# A nanobody against a FeoA-like domain

This site posed a mixed chemical problem: a binder had to cover exposed methionine, isoleucine and valine side chains while accommodating the polar backbone of a strand and the positive charges beside it. The target was a ferrous iron transporter FeoA-like domain-containing protein from Eubacteriales.

Target sequence: MNRPLSSIKKGSVVYIQNIESCSQCKHHLEEMGFIPGTPVEVCRCCNKGPLVVAIRGGKIMLGQEMARHIMVK

Starting nanobody: EVQLVESGGGLVQAGGSLRLSCAASGFTVSSADTTWYRQAPGKEREWVAAIQIFEGPFYADSVKGRFTISRDNSKNTVYLQMNSLKPEDTAVYYCNVIVYGRGGGGDEYWGQGTQVTVSS

Co-folded model of the target and the binder:
């Protein structure tokens, strides 16, 4: 099941599938480790607020709009 | 050594204003994503406002229109201007940063917090 990262609840570990509908940001996100197969933990989320995720040993804050383009399962 | 020092908290009557400061050392605030969180007694810590390097600001629904987050790079400080304060805003307010380096992800740091008490 393939869902946007923005919909994932705090405490979940999910795996990157692809980045959709954001050609300009895709390269940047891939450089940060958002590459297919990479595990991502949602450390913090809130209603309509930014997410904080753990990926490859570091933390990244993502706005809801950017997280909506990152597909996971 | 990264340090965050929150200040500006205090006791204020409902309807009043306070300006919180998060003074940073060991990194530049222009290279970090900053979030203000708050925690009231007996409740979970909740996000209040955020300002990212290239995006924002963003606000929780409960504070939109009343609070303003801003960055002053010359003073290496992030502010939270809190207007029209309500008793429900009573909490310890924490500054949180994610400081990005040359790699992808960043390191997370928390301040020690500053108490805001709003009396009715």
């Amino acid at each position: 099941m393939n869902r946007p990262l923005s919909s994932i609840k705090k405490g979940s570990v999910v795996y990157i599938q692809n980045i959709e509908s954001c050609s300009q940001c895709k390269h940047h996100l891939e450089e940060m480790g958002f590459i297919p197969g990479t595990p991502v933990e949602v450390c913090r989320c809130c209603n309509k607020g930014p997410l904080v995720v753990a990926i490859r040993g570091g933390k990244i804050m993502l706005g809801q709009e950017m997280a909506r383009h990152i597909m996971v399962k | 050594e990264v340090q965050l020092v929150e200040s500006g908290g205090g006791l204020v009557q409902a309807g009043g204003s306070l300006r919180l400061s998060c003074a940073a050392s060991g990194f530049t605030v222009s290279s970090a994503d900053t979030t203000w969180y708050r925690q009231a007694p007996g409740k979970e810590r909740e996000w209040v406002a955020a300002i990212q390097i290239f995006e924002g600001p963003f606000y929780a629904d409960s504070v939109k229109g009343r609070f303003t987050i801003s960055r002053d790079n010359s003073k290496n400080t992030v502010y939270l201007q809190m207007n029209s304060l309500k008793p429900e805003d009573t909490a310890v307010y924490y500054c949180n940063v994610i400081v990005y380096g040359r790699g992808g992800g960043g390191d997370e740091y928390w301040g020690q917090g500053t108490q805001v008490t709003v009396s009715s």

Numbering ran sequentially along each chain, without an antibody scheme. At the start, the nanobody's CDR3 loop lay against target strand residues Lys59, Ile60 and Met61, and CDR1 and CDR2 also reached Met61. The framework met target Arg44 and the loop from Cys46 to Pro50.

All structures and effects on binding were computed rather than measured, resting on a structure prediction model's assessment of the interface. In each round, a script applied mutations to the best nanobody so far, the running best.

Round 1. The nanobody received methionine in place of Glu55, alanine in place of Gly104 and arginine in place of Gly106. The first two had only grazed the target, while Gly106 shared a backbone hydrogen bond with target Lys59. Predicted binding was greatly reduced, and no reliable pose emerged. Arginine may have crowded the backbone pairing, though its effect was not isolated.

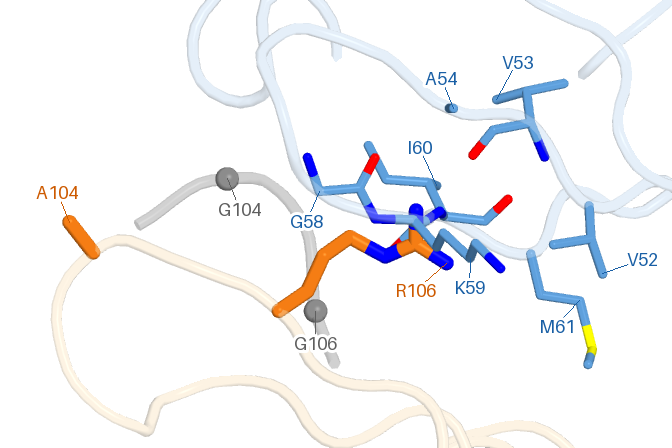
Arginine at 106 and alanine at 104, overlaid on the earlier pose near target Lys59 and Ile60, with old side chains gray, new ones orange and target residues blue. Throughout, dashed lines are the polar contacts of just the one model drawn; only those that persist from model to model count as bonds in the text.

Round 2. Next came leucine in place of Ile98 and serine in place of both Gly104 and Gly105. Ile98 had rested against target Val52, Lys59 and Met61; the glycines made only light contact. The variant underperformed in silico. Leu98 traded target Val52 for Ile60, and Ser105 settled against target Gly58 and Ile60. Isoleucine's branching near the backbone perhaps fitted this surface better.

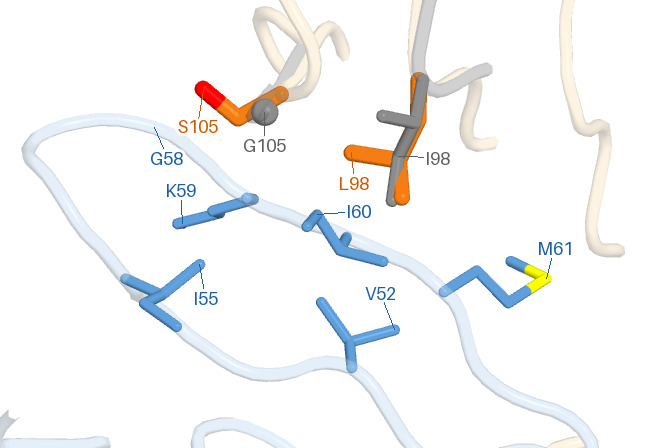
Leucine at 98 and serine at 105, with target Val52, Gly58 and Ile60.

Round 3. This variant carried serine in place of Thr28, alanine in place of Gln52 and threonine in place of Gly105. Thr28 had no lasting contact, Gln52 hydrogen-bonded to the backbone of target Met61, and Gly105 skimmed the strand. Predicted binding was improved, making this the running best. Ala52 gave up the hydrogen bond, but Thr105 lay against target Gly58 and Ile60. Binder Phe54 now reached target His28, and binder Glu55 engaged target Met66 and the Gly63 backbone. The wider footprint plausibly outweighed the lost bond.

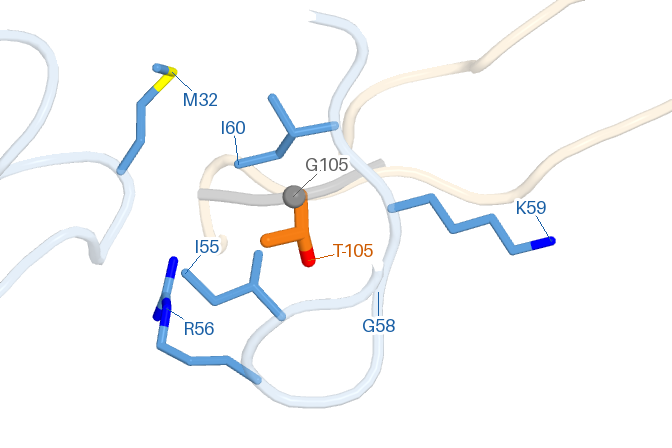
Threonine in place of Gly105, with target Gly58, Lys59 and Ile60.

Round 4. The mutations were methionine in place of Tyr100, histidine in place of Gly103 and glutamine in place of Glu108. Tyr100 had contacted target Ile60 and the Met61 backbone, Gly103's backbone bonded to target Arg56, and Glu108 formed salt bridges with target Arg44 and Lys59. The modelled interaction got much weaker, with no dependable placement. Removing a negative charge between two positive ones was one possible cause.

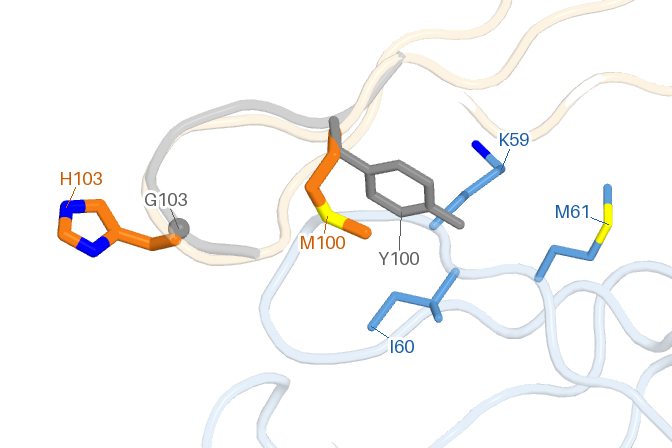
Methionine at 100 and histidine at 103, with target Lys59, Ile60 and Met61.

Round 5. Phenylalanine went in place of Asp33, glutamate in place of Thr35 and leucine in place of Phe54. Asp33 had leaned on target Met61, which Thr35 brushed, and Phe54 met target His28. The design underperformed heavily in silico and could not be placed with confidence. Extra bulk and a relocated charge may have been hard to fit around the methionine.

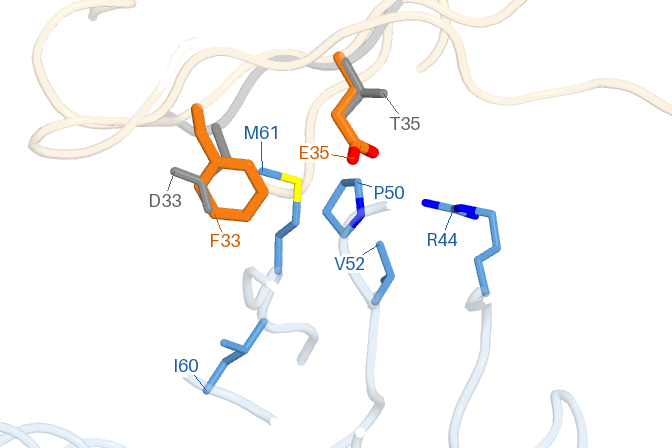
Phenylalanine at 33 and glutamate at 35, overlaid on the earlier pose near target Arg44 and Met61.

Round 6. This round put arginine in place of Ala50, tyrosine in place of Phe54 and arginine in place of Gly103. Ala50 had sat just within reach of target Pro50 and Met61; the others contacted target His28 and Arg56, respectively. Predicted binding fell sharply, leaving the pose uncertain. Long cationic side chains may have suited neither the nonpolar patch nor the neighborhood of target Arg56.

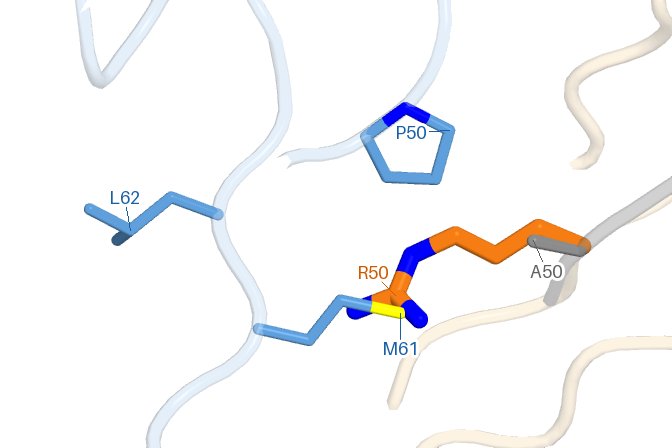
Arginine in place of Ala50, overlaid on the earlier pose near target Pro50, Met61 and Leu62.

Round 7. The binder took aspartate in place of Ser31, leucine in place of Ala52 and arginine in place of Asp107. Only Ala52 had a steady contact, a faint one with target Met61. The modelled interaction got stronger, and all three mutations were carried forward. Leu52 covered target Met61 and Leu62, a nonpolar match that may have helped. The other two still lacked steady partners, though indirect effects remained possible.

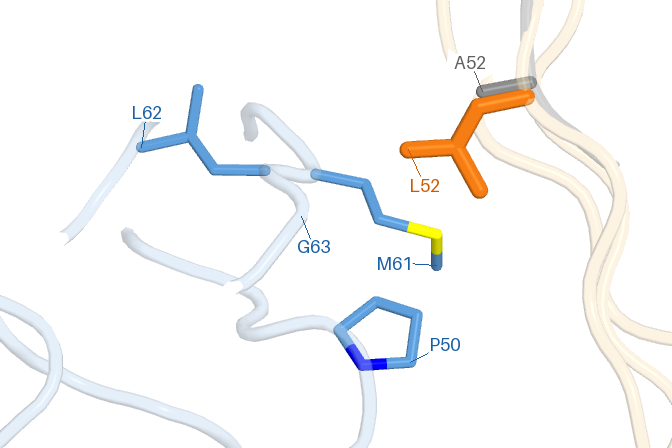
Leucine in place of Ala52, with target Met61 and Leu62.

Round 8. Serine in place of Leu52 came with leucine in place of both Phe54 and Asn96. Leu52 had covered target Met61 and Leu62, Phe54 met target His28, and Asn96 hydrogen-bonded to target Arg44. Predicted binding was strongly reduced. Leu54 reached target His28, Met32 and Met66, but Ser52 made little contact, and both position 96 and binder Tyr37 lost their bonds to target Arg44. Those losses probably outweighed the added helix contact.

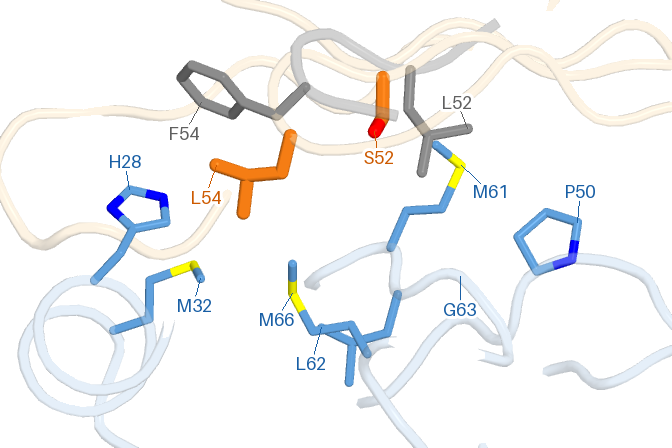
Leucine at 54 and serine at 52, with target His28, Met32, Met61 and Met66.

Round 9. Here the binder had threonine in place of Glu55, tyrosine in place of Thr105 and glutamine in place of Gly106. Glu55 had engaged target Gly63 and Met66, while the other two lined target Gly58 to Ile60. In silico, the variant fell far behind and found no convincing pose. Larger neighboring side chains may have kept CDR3 off the strand.

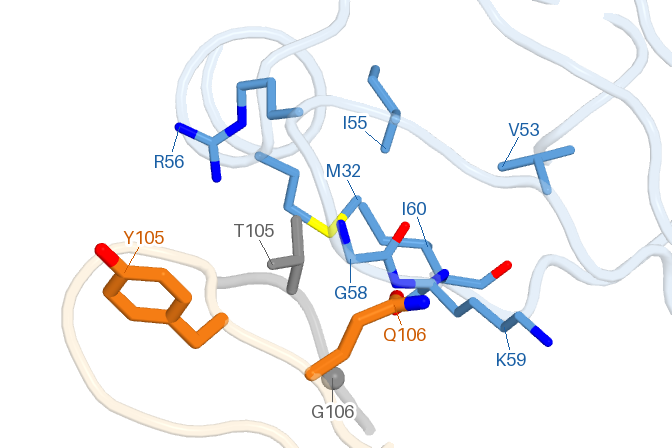
Tyrosine at 105 and glutamine at 106, overlaid on the earlier pose near target Gly58, Lys59 and Ile60.

Round 10. The script put lysine in place of Glu55, tyrosine in place of Ile98 and glutamine in place of Thr105. Glu55 had bonded to the backbone of target Gly63, Ile98 touched target Val52, Lys59 and Met61, and Thr105 touched target Gly58 and Ile60. The modelled interaction weakened greatly. Without a trustworthy pose, charge reversal and crowding remained only candidate explanations.

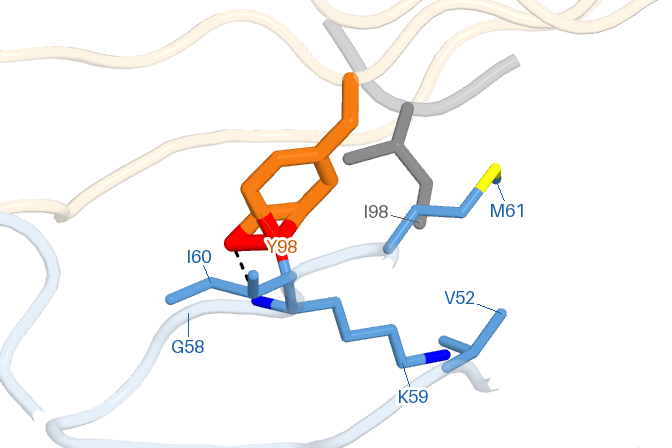
Tyrosine in place of Ile98, with target Val52, Lys59 and Met61.

Round 11. Arginine in place of Leu52 was combined with methionine in place of Phe54 and serine in place of Gly104. Leu52 had rested on target Met61 and Leu62, and Phe54 on target His28; Gly104 made glancing contacts. Predicted binding dropped steeply. Arg52 bonded to the backbone of target Met61 and Ser104 met target Met32, but binder positions 54, 55 and 58 lost contacts. Much of CDR2 seemed to have disengaged.

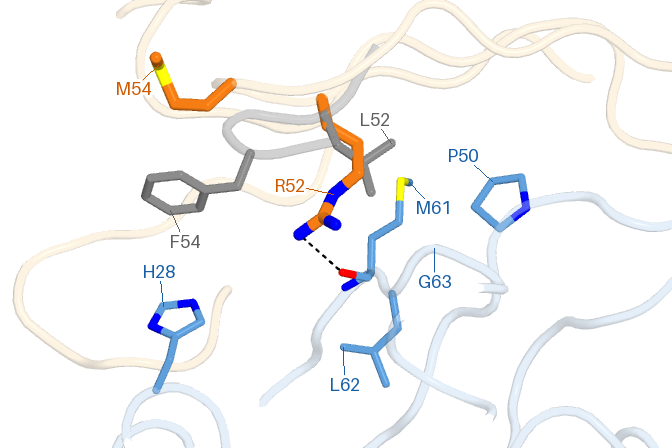
Arginine at 52 and methionine at 54, with target His28, Met61 and Gly63.

Round 12. The variant had serine in place of Asp33, isoleucine in place of Gly104 and aspartate in place of Gly106. Asp33 had touched target Met61, Gly104 grazed target Met32, Arg56 and Ile60, and Gly106 paired with target Lys59. It underperformed by a wide margin in silico. Ser33 kept its contact, but the backbone pairing vanished, as did the contacts of binder Gly103 and Thr105. This suggested that the glycines had supported the loop's fit.

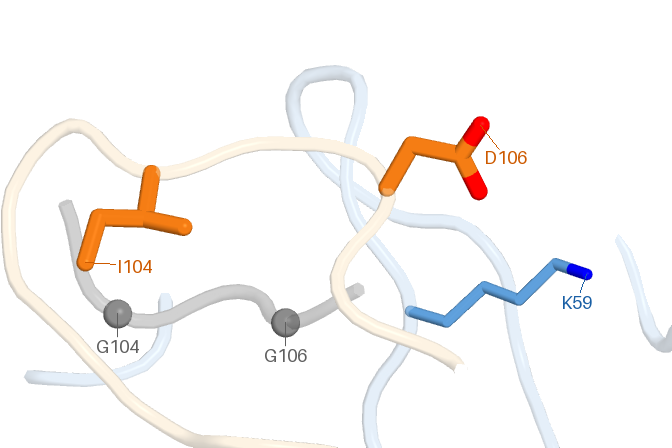
Aspartate at 106 and isoleucine at 104 near target Lys59, with the old binder overlaid on the new pose.

Round 13. Alanine returned in place of Leu52, alongside glutamate in place of Pro57 and tyrosine in place of Phe58. Leu52 had covered target Met61 and Leu62, Pro57 had no steady partner, and Phe58 lay on target Gly63. The variant outperformed the running best in silico and replaced it. Tyr58 added target Pro50 and binder Trp110 gained target Arg44, while binder Ala52 and Ile98 drew back from target Met61. The gains at the edges perhaps compensated, although no single mutation could be credited.

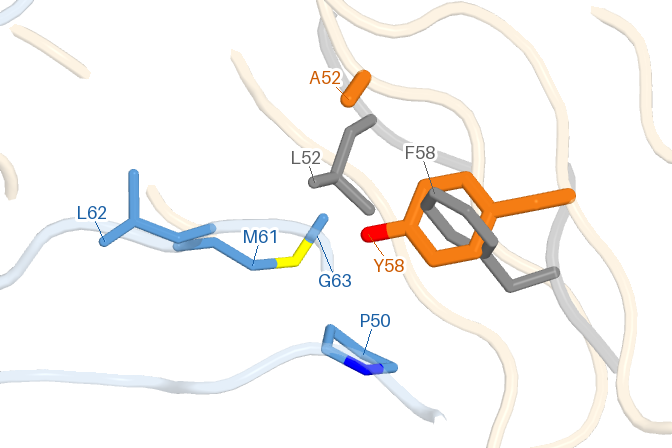
Tyrosine at 58 and alanine at 52, with target Pro50, Met61 and Gly63.

Round 14. The mutations were tyrosine in place of Phe54, arginine in place of Tyr100 and isoleucine in place of Thr105. Phe54 had met target His28; the others both touched target Ile60, with Tyr100 also bonding to the Met61 backbone. Predicted binding was reduced. Tyr54 kept the histidine contact, but Arg100 and Ile105 only skimmed the target. Lost packing and the missing hydrogen bond were the likely costs.

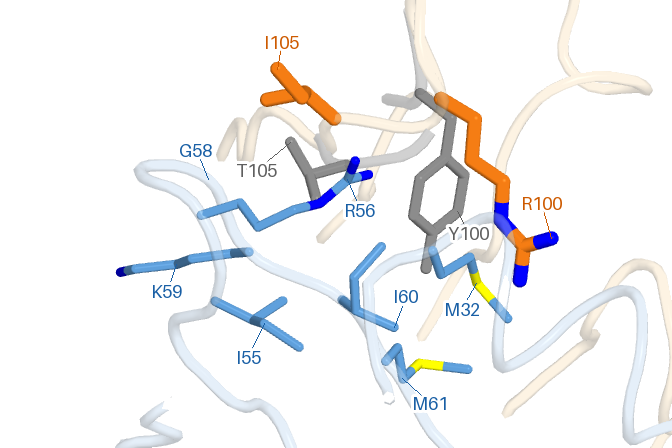
Isoleucine at 105 and arginine at 100, with target Gly58, Ile60 and Met61.

Round 15. This round brought arginine in place of Tyr58, threonine in place of Gly103 and proline in place of Gly106. Tyr58 had covered target Pro50 and Gly63, and the glycines bonded to target Arg56 and Lys59, respectively. The modelled interaction became far weaker. Pro106 retained a backbone bond and touched target Ile60, but binder Tyr100 and Thr105 lost their hold there. Thr103 lost its bond and Arg58 merely brushed target Glu65, so the damage was probably distributed.

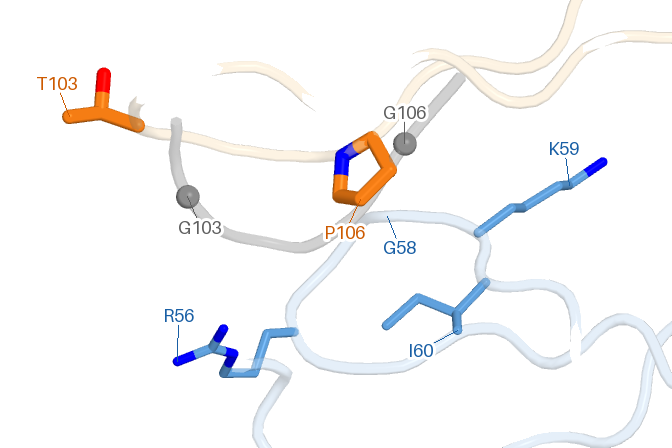
Proline at 106 and threonine at 103, with target Arg56, Lys59 and Ile60.

Round 16. Valine went in place of both Ala50 and Gly106, with asparagine in place of Thr105. Ala50 had grazed target Met61, and the other two ran along target Gly58 to Ile60. A large loss of predicted binding followed, without a reliable pose. Position 106 may have needed glycine's small size or backbone freedom.

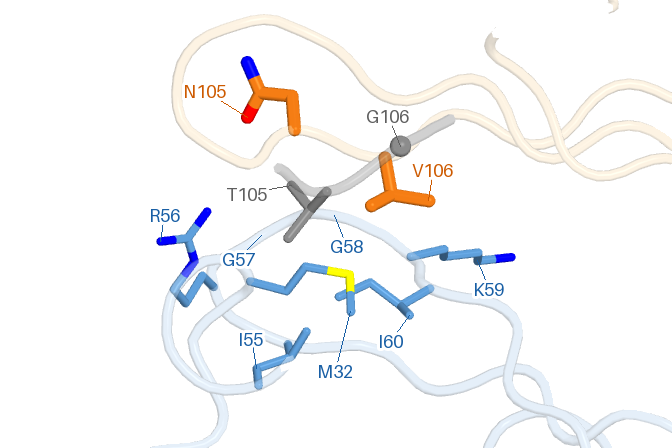
Asparagine at 105 and valine at 106, overlaid on the earlier pose near target Gly58, Lys59 and Ile60.

Round 17. The binder received phenylalanine in place of both Tyr58 and Ile98, and asparagine in place of Thr105. Tyr58 had touched target Pro50 and Gly63, Ile98 target Lys59, and Thr105 target Gly58 and Ile60. It greatly underperformed in silico. Phe98 reached target Val52, but Phe58 lost target Pro50, Asn105 made little contact, and binder Glu108 lost its salt bridge to target Lys59. The ring at 98 may have disturbed that charge pair.

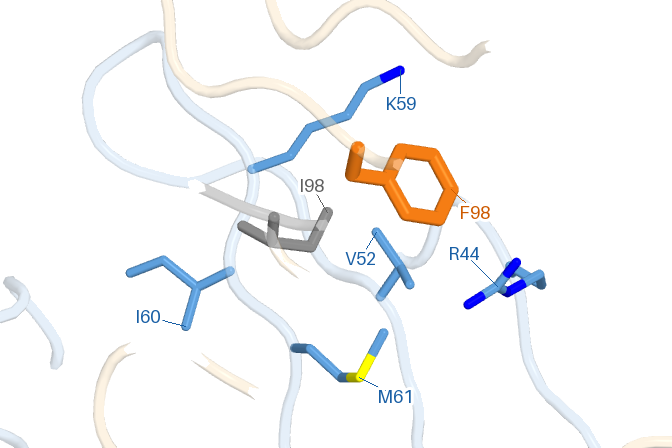
Phenylalanine in place of Ile98, with target Arg44, Val52 and Lys59.

Round 18. Asparagine in place of Asp33 joined leucine in place of Ala52 and glutamine in place of Phe54. The first two had bordered target Met61, and Phe54 lay against target His28. Predicted binding was much reduced. Asn33 hydrogen-bonded to the backbone of target Met61, Gln54 to target His28, and Leu52 regained nonpolar contacts, while binder Trp47 and Trp110 lost some packing. These contacts did not readily explain so large a drop.

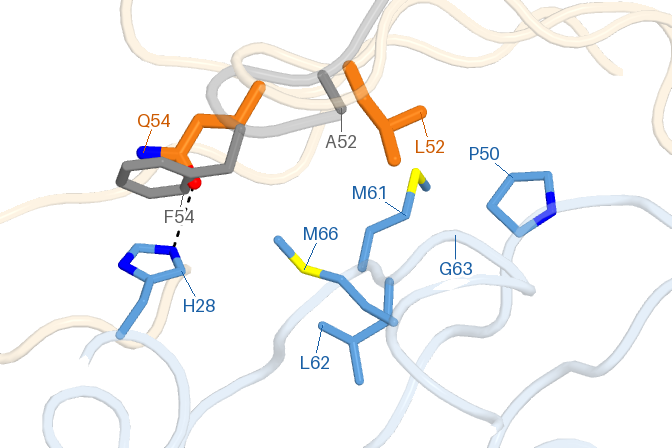
Leucine at 52 and glutamine at 54, with target His28, Pro50, Met61 and Leu62.

Round 19. The variant carried valine in place of Phe54, serine in place of Ile98 and leucine in place of Tyr100. The old residues had rested on target His28, Lys59 and Ile60, respectively. The modelled interaction got far weaker, and the binder's placement was uncertain. Shrinking three contacting side chains probably removed too much complementary surface.

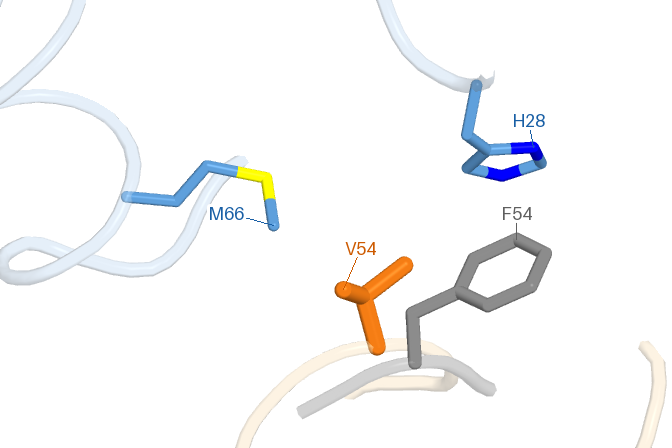
Valine in place of Phe54, with target His28 and Met66.

The overall best was the design from round 13, which far outperformed the start in silico and had a confidently predicted interface.

Final nanobody: EVQLVESGGGLVQAGGSLRLSCAASGFSVSDADTTWYRQAPGKEREWVAAIAIFEGEYYADSVKGRFTISRDNSKNTVYLQMNSLKPEDTAVYYCNVIVYGRGGTGREYWGQGTQVTVSS

It differed from the start by carrying Ser28, Asp31, Ala52, Glu57, Tyr58, Thr105 and Arg107.

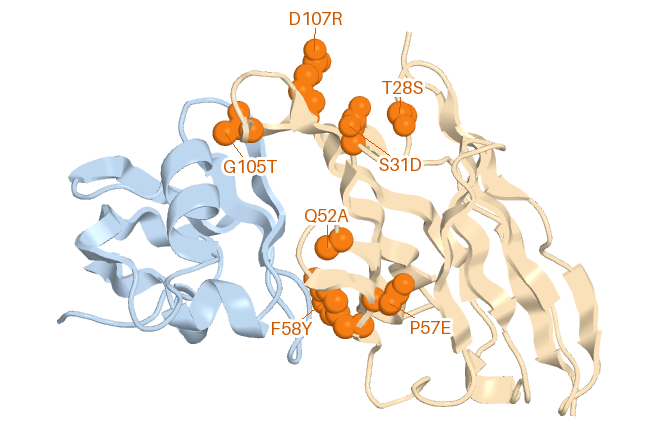
The final complex, with the target pale blue, the binder pale orange and side chains that differ from the start as orange spheres.

Because mutations came in groups, the lessons for individual positions were inferences. The predictions favored a CDR3 fitted closely to the target strand: isoleucine at 98 against target Lys59, and tyrosine at 100 and a compact threonine at 105 against target Ile60. Glycines at 103 and 106 supplied backbone hydrogen bonds, and every variant that replaced either fared far worse. Binder acids matched the target's positive charges, Glu108 with Arg44 and Lys59, and Asp61 with Lys48.

Around that center, the predictions favored aromatic rings: binder Phe54 on target His28, Tyr58 and Trp47 on target Pro50, and Tyr37 and Trp110 on target Arg44. They also favored keeping binder Asp33 beside target Met61 and Glu55 beside target Gly63, while both alanine and leucine at 52 appeared in improved designs. They disfavored variants that crowded the strand, put arginine or lysine at contacting positions, or gave up the aromatic rings, even when new hydrogen bonds formed.